Student: The target is a VapC toxin family PIN domain ribonuclease from Cytophagales, with this sequence: MLVDTNVIIYVLNGNRELASLIHSKYAYLSVISELELLSFPKIDKKEEFVIHSFIRDMNLIELNDIIKRETIRLRRAYSLKLPDSIVAATALYLNCPLVTADSGFSRVTELDLRLVNPV

The starting design is a 66-residue minibinder: DELKEEIRDFMDFAQNSPRGRQLLVAFEVIAARKGLGEEFARAVEAYNRGDMSFDEFAEIFKRLLQ

Backbone model:
């Protein structure tokens, strides 16, 4: 499964149900999630330690030519913002479900979408 | 070493703040994904009780970071 940034944020905020969901050894992250998690304006050293450790454990997927081509296609086809297009393209490249709290991905009908609703 | 200092600082944060306790969940996830969930949980409890030295605890913690 490819895990979107919003799900990781819920886990980092103590959501144990979502934490249990990503216990699978086949969990992946997009490069977009790396960038979003590390770019918070007031990140401190203890939070940075956690985030780096978490990213290192999960299988980070870098951009490549296939993901770039899929990003361009999806952005044109579904009017997605660029970060969302990269996330969706990464899930398609991996041929795996996308786990996200963002229902905006529902319009990408090619995705195996696993919507979560943290309460 | 530098890694041990980071582990100590994080565990002090986890013991002394609600935010640190929330972030401990991330290391619980890492431990579970590596098949170390029970060992890590017991180590955290023993360390917090004072029944395990920091040096011993840090070695267990480092295995999560490999």
């Amino acid at each position: 499964m490819l895990v979107d940034t919003n799900v990781i944020i819920y886990v980092l905020n103590g959501n144990r149900e979502l934490a249990s969901l990503i216990h699978s050894k086949y969990a992946y992250l997009s490069v977009i999630s790396e960038l979003e998690l590390l770019s918070f304006p007031k990140i401190d050293k203890k939070e940075e330690f956690v985030i780096h450790s978490f990213i290192r454990d999960m299988n980070l997927i870098e951009l490549n030519d296939i993901i770039k081509r899929e990003t361009i296609r999806l952005r044109r086809a579904y009017s997605l913002k660029l970060p969302d297009s990269i996330v969706a393209a990464t899930a398609l490249y991996l041929n795996c479900p996308l786990v996200t709290a963002d229902s905006g991905f529902s319009r990408v009908t090619e995705l195996d979408l696993r919507l979560v609703n943290p309460v | 070493d530098e890694l041990k200092e980071e582990i100590r600082d994080f565990m002090d944060f986890a013991q002394n703040s609600p935010r640190g306790r929330q972030l401990l969940v991330a290391f619980e996830v890492i431990a579970a994904r590596k098949g170390l969930g029970e060992e890590f949980a017991r180590a955290v409890e023993a360390y917090n009780r004072g029944d395990m030295s920091f040096d011993e605890f840090a070695e267990i913690f480092k295995r999560l970071l490999q």

Where do they meet?

Tutor: On a mostly helical face of the target. The binder's second helix crosses a hydrophobic patch around target Leu12, Val50 and Phe54, bordered by charged Arg16, Glu47 and Asp57. Its first and fourth helices gather around target Phe49. All structures and binding effects here are computed predictions, not measurements. Each trial is compared with the reference, the best design so far.

Student: What does p.Ile30Gln do in the first trial?

Tutor: It is predicted to be damaging. Binder Ile30 lies against target Ser53, Phe54 and Asp57. Glutamine keeps those neighbors and adds a hydrogen bond to Ser53, but that probably fails to repay the cost of putting a polar amide beside an aromatic ring.

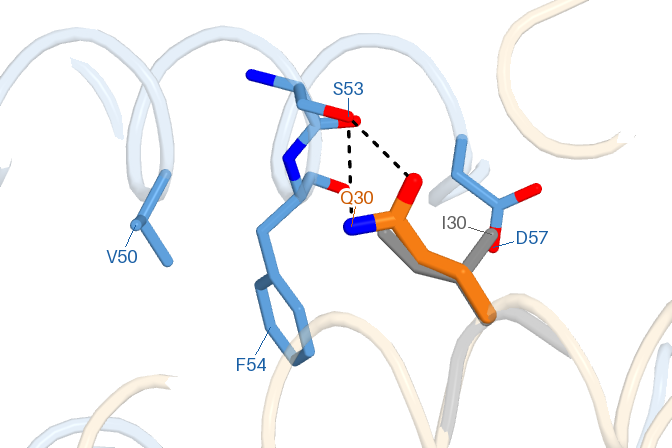
The p.Ile30Gln replacement, with the old side chain gray, the new one orange, and target Val50, Ser53, Phe54 and Asp57 blue. Each close-up shows one of several predicted models, with close polar atoms joined by dashes; some don't hold up in repeat predictions, and the text doesn't count them.

Student: What about p.Gln22Met + p.Leu23Val + p.Arg33Tyr?

Tutor: The set is predicted to be very harmful, and no reliable complex emerges. In the reference, binder Gln22 hydrogen-bonds to the backbone of target Asn13, and Leu23 touches target Leu12, Glu47 and Val50. Binder Arg33 pairs with target Asp57 and bonds to the backbone of Ile22 and Ser24. The replacements remove an amide, some reach and a charge together, so none can be singled out.

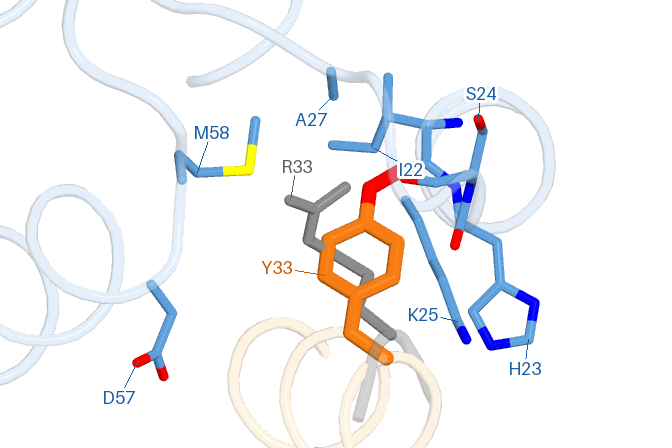
The p.Arg33Tyr replacement amid target residues including Ile22, His23, Ser24 and Asp57.

Student: And p.Leu23Met alone?

Tutor: It is predicted to be advantageous, and this design becomes the reference. Methionine stays against target Glu47 and Val50 while losing leucine's contact with Leu12, so the contacts do not explain the gain. Its flexible, unbranched chain may simply fit better.

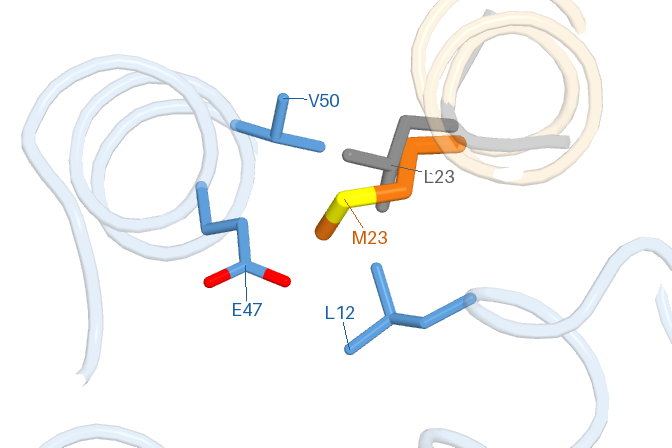
The p.Leu23Met replacement beside target Leu12, Glu47 and Val50.

Student: How does p.Phe27Met fare?

Tutor: That design is predicted to bind much more weakly. The ring of binder Phe27, in the second helix, spans target Phe49, Val50 and Ser53, whereas methionine retains only Val50. Hydrophobicity alone seems insufficient where a broad, flat side chain can cover more surface.

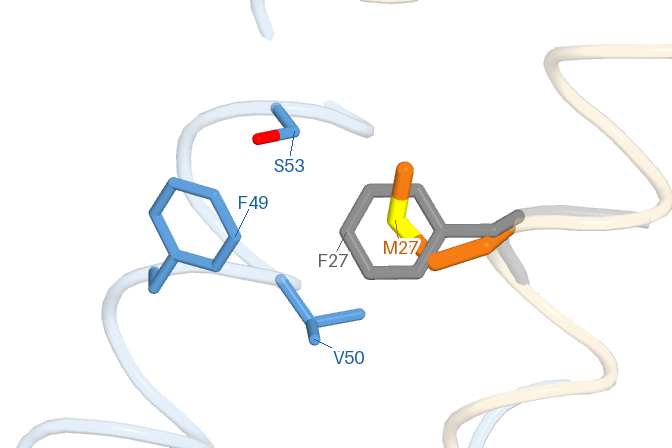
The p.Phe27Met replacement with target Phe49, Val50 and Ser53.

Student: What happens with p.Asp9Ser + p.Phe13Ala + p.Val29Ala?

Tutor: Together they are predicted to be harmful. In the binder's first helix, position 9 only grazes target Lys46 before and after, and Ala13 still touches it, as Phe13 does. Binder Val29 nestles among target Ala19, Ile22, His23 and Phe54, but alanine merely brushes Ala19 and His23. Binder Arg33 also loses its bond to the backbone of target Ser24. Reduced hydrophobic coverage is a plausible cause, though the replacements are not separated.

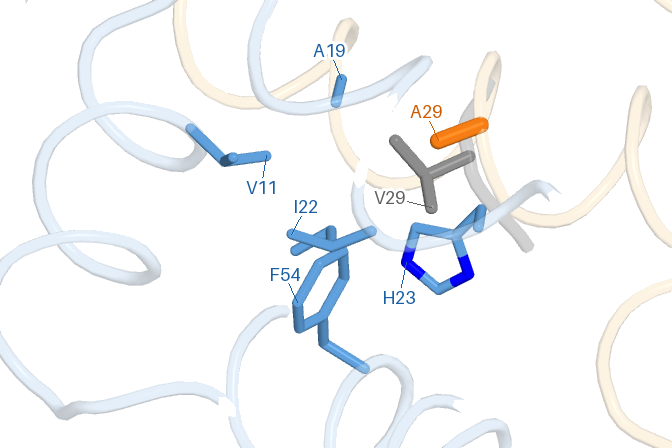
The p.Val29Ala replacement among target Val11, Ala19, Ile22, His23 and Phe54.

Student: Next is p.Phe10His + p.Glu28Pro + p.Lys34Glu.

Tutor: This is predicted to be severely damaging, with the binder's placement left uncertain. In the reference, binder Phe10 rests on target Phe49 and Val50, while Glu28 and Lys34 form salt bridges with target Arg16 and Asp57, respectively. Histidine is more polar than phenylalanine, proline can disrupt a helix, and glutamate would repel Asp57. Any of these could contribute.

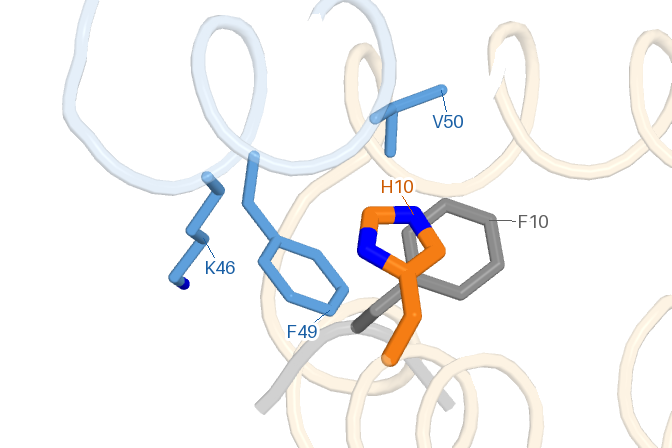
The p.Phe10His replacement near target Lys46, Phe49 and Val50.

Student: What follows from p.Arg19Gln + p.Met23Glu + p.Arg33Glu?

Tutor: Much weaker binding is predicted, again without a dependable arrangement of the chains. Binder Arg19 normally pairs with target Glu47 and hydrogen-bonds to Asn13 and the Leu12 backbone. Glutamine removes that charge, while the new glutamates would sit near target Glu47 and Asp57 in place of binder Met23 and Arg33. A mismatch with these acidic groups is a reasonable guess for the set as a whole.

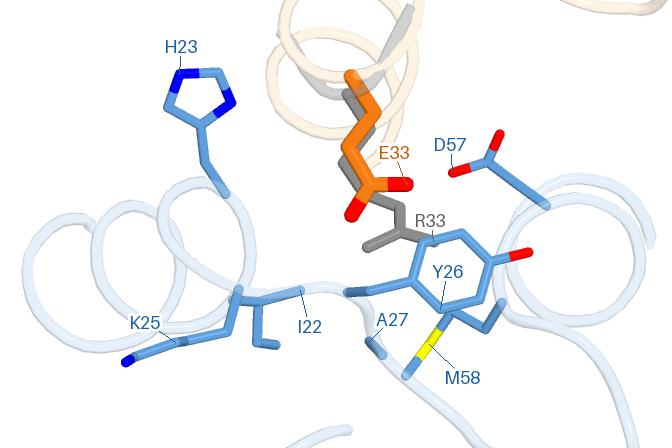
The p.Arg33Glu replacement with nearby target residues including Ile22, His23, Lys25 and Asp57.

Student: And if position 33 gets p.Arg33Lys?

Tutor: It is predicted to be tolerated, with little change, so the reference keeps arginine. Lysine preserves the salt bridge to target Asp57 and the contact with His23. It gives up the hydrogen bonds to the backbone of target Ile22 and Ser24, and binder Val29 loses touch with Ile22. Those bonds appear dispensable here when the positive charge remains.

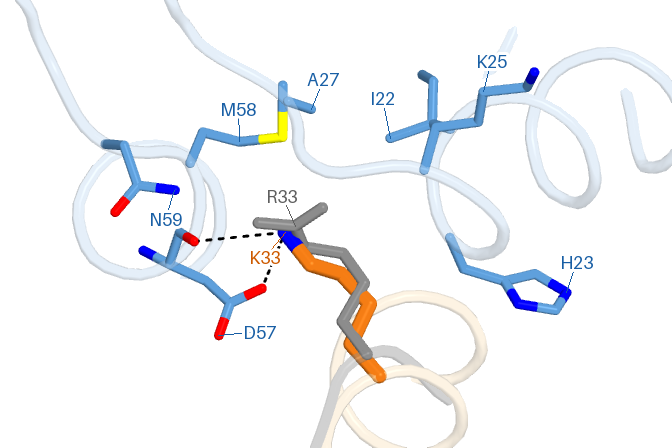
The p.Arg33Lys replacement near target residues including Ile22, His23 and Asp57.

Student: What does p.Ile30Phe give?

Tutor: It is predicted to be very harmful, yielding no trustworthy model of the complex. A rigid ring may be too bulky for the space isoleucine fills against target Ser53, Phe54 and Asp57. Together with the glutamine result, this suggests a need for both compact shape and nonpolar character.

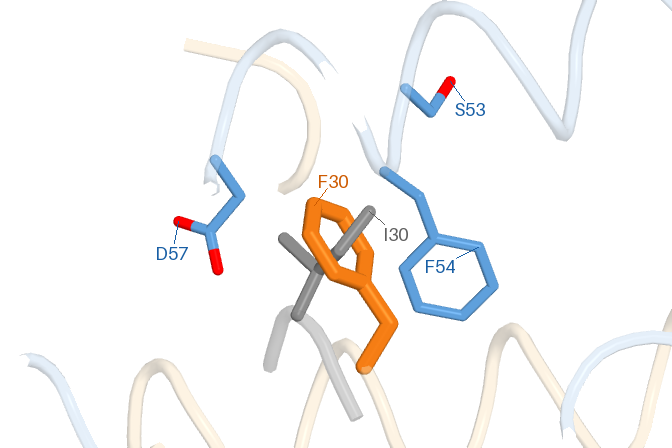
The p.Ile30Phe replacement beside target Ser53, Phe54 and Asp57.

Student: How about p.Ile7Met + p.Arg19His + p.Glu28Trp?

Tutor: The combination is predicted to be highly damaging, and the binder finds no convincing position. In the reference, binder Ile7 only skims target Phe49, but Arg19 and Glu28 form salt bridges with target Glu47 and Arg16. Histidine is shorter than arginine and mostly neutral, and tryptophan is bulky and uncharged. Losing both pairings could matter, although the blame cannot be divided.

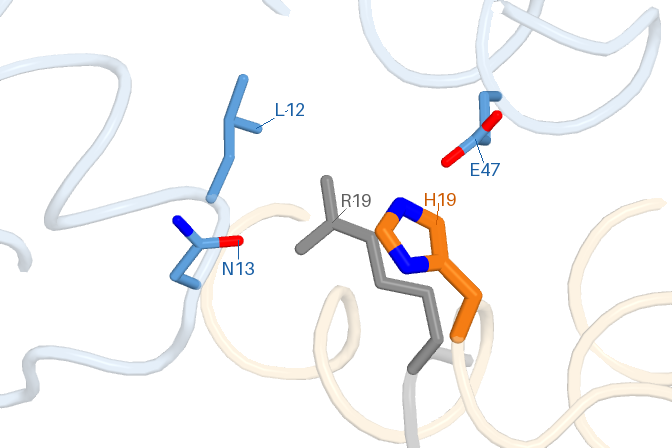
The p.Arg19His replacement with target Leu12, Asn13 and Glu47.

Student: What is the result of p.Val25Trp + p.Ala26Leu + p.Glu28Ser?

Tutor: This design is predicted to bind far more weakly. Binder Trp25 keeps valine's contacts with target Gly14 and Arg16 and adds Ala19. Binder Leu26 meets target Val11, Leu12 and Val50, where alanine meets Phe54. Serine loses the salt bridge to target Arg16. Elsewhere, binder Leu3 leaves target Phe49, and Val29 leaves target Ile22 and His23. The added bulk may unseat the helix, but the missing charge is another candidate.

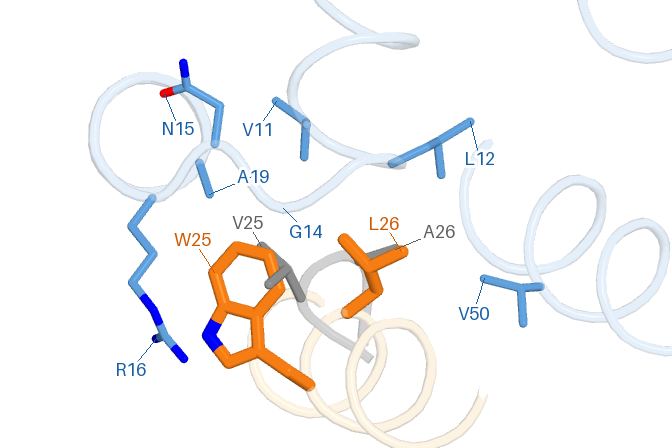
The p.Val25Trp + p.Ala26Leu replacements among target residues including Val11, Leu12, Gly14, Arg16, Ala19 and Val50.

Student: And p.Ile7Ala + p.Met23Leu + p.Arg33Lys?

Tutor: They are predicted to be strongly harmful. Binder position 7 still just grazes target Phe49, and Leu23 regains target Leu12. This time binder Lys33 touches only target His23, and neither it nor Lys34 pairs with Asp57. Binder Gln22 and Val29 also lose target Gly14 and Ile22, respectively. Leucine is already the less favored choice at 23, and Ala7 is never tested alone. Still, lysine's salt bridge at 33 seems to depend on its surroundings.

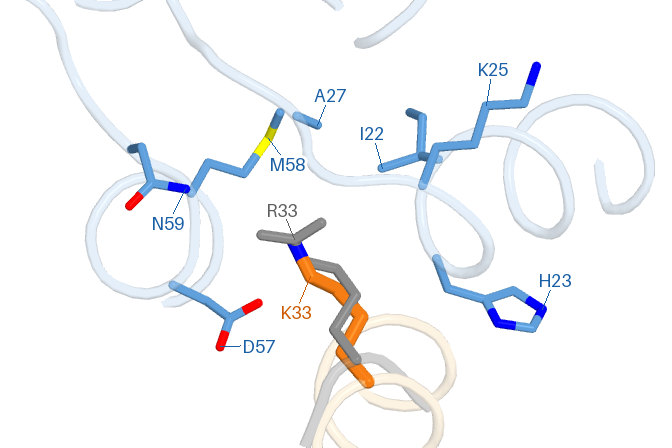
The p.Arg33Lys replacement with target residues including His23, Lys25, Asp57 and Asn59.

Student: What does p.Phe13Val do?

Tutor: It is predicted to be damaging. Both side chains touch target Lys46, so the partner is unchanged. An aromatic face may cover lysine's long hydrocarbon stem better, and valine is also less suited to a helix.

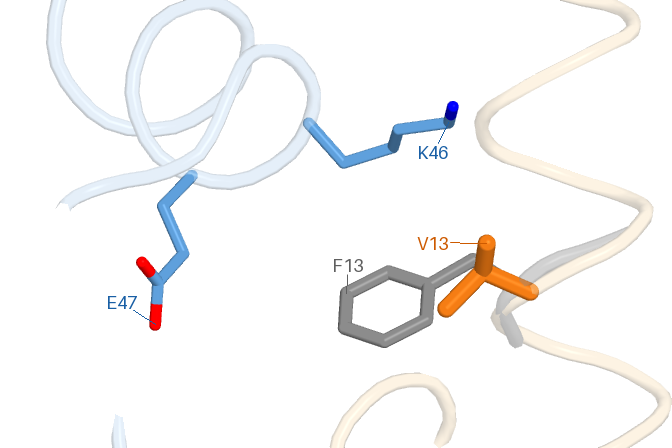
The p.Phe13Val replacement beside target Lys46 and Glu47.

Student: And p.Phe10Leu, in the same helix?

Tutor: Far weaker binding is predicted. Leucine makes only glancing contact with target Phe49 and Val50, which phenylalanine covers well. Binder Met23 gains a contact with target Lys46, apparently without compensating. The ring's size and flatness probably matter here.

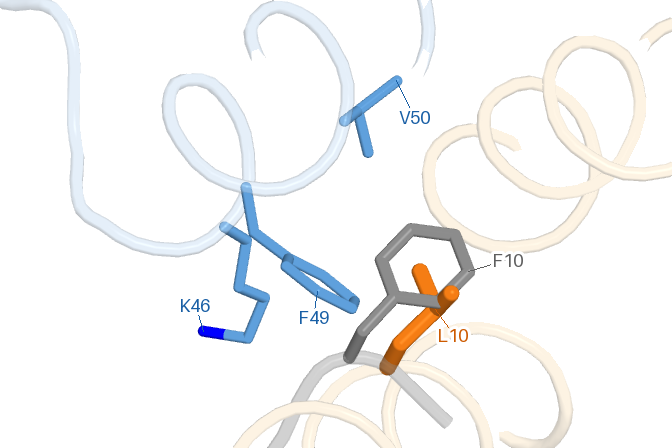
The p.Phe10Leu replacement near target Lys46, Phe49 and Val50.

Student: What about p.Ala32Val?

Tutor: This replacement is predicted to be harmless but brings no clear gain, so alanine stays. Either residue touches target His23 from the binder's second helix. The extra methyl groups seem to have room but find no new partner.

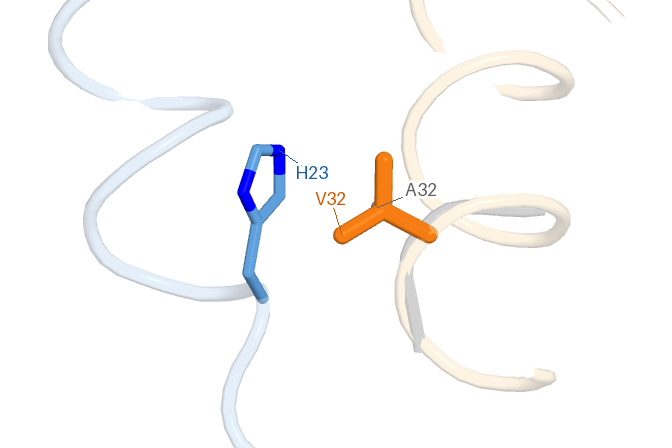
The p.Ala32Val replacement next to target His23.

Student: How does p.Glu6Gln + p.Phe13Trp + p.Ala26Gly fare?

Tutor: The set is predicted to be helpful, and all three replacements enter the reference. Binder Gln6 rests against target Phe49, as glutamate does. Binder Trp13 keeps target Lys46 and extends to Glu47. Binder Gly26 trades alanine's firmer contact with target Phe54 for light contact with Leu12, Val50 and Phe54. Binder Phe10 now also reaches target Lys46, and Met23 reaches Ile51. A broader ring and a closer-seated helix could explain the gain, but no single replacement can take the credit.

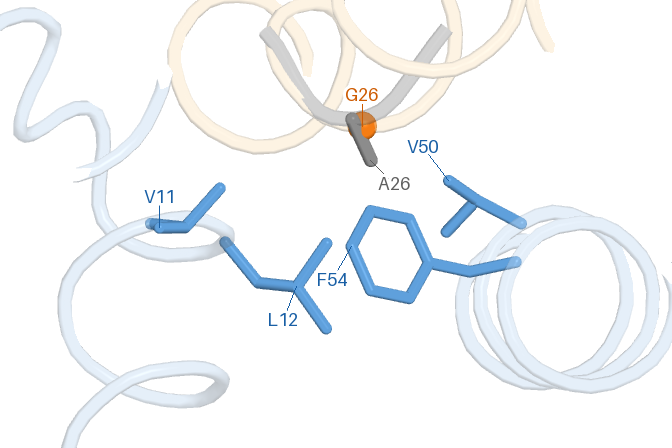
The p.Ala26Gly replacement facing target Val11, Leu12, Val50 and Phe54.

Student: Which design is best overall?

Tutor: That last one, carrying p.Glu6Gln + p.Phe13Trp + p.Leu23Met + p.Ala26Gly. It is predicted to bind much more tightly than the starting design, with a confidently modelled interface. Its sequence is: DELKEQIRDFMDWAQNSPRGRQMLVGFEVIAARKGLGEEFARAVEAYNRGDMSFDEFAEIFKRLLQ

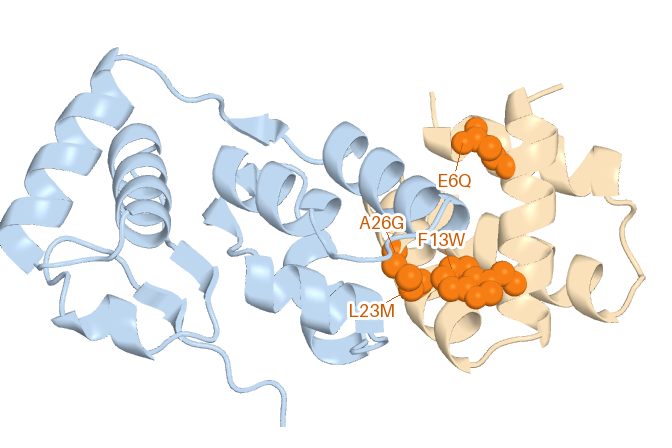
The whole final complex, with the target pale blue, the binder pale orange, and side chains that differ from the start as orange spheres.

Student: So what does this target want from a binder?

Tutor: The predictions favor phenylalanine at binder positions 10 and 27, covering target Phe49 and Val50, and a large aromatic at 13 against target Lys46. They prefer methionine to leucine at 23, and isoleucine at 30 beside target Phe54. Valine at 29 and a very small residue at 26 also look suitable, though that evidence comes from combined replacements.

Around this core, the favored designs keep complementary charges: binder Arg19 for target Glu47, Glu28 for target Arg16, and Arg33 and Lys34 for target Asp57. Of these, only position 33 is varied alone, and lysine can serve there in one setting. Position 32 accepts alanine or valine.

The predictions discourage giving up the rings at 10, 13 or 27 and putting a polar or bulky side chain at 30. More tentatively, they argue against crowding 25 and 26 or removing or reversing several bordering charges at once.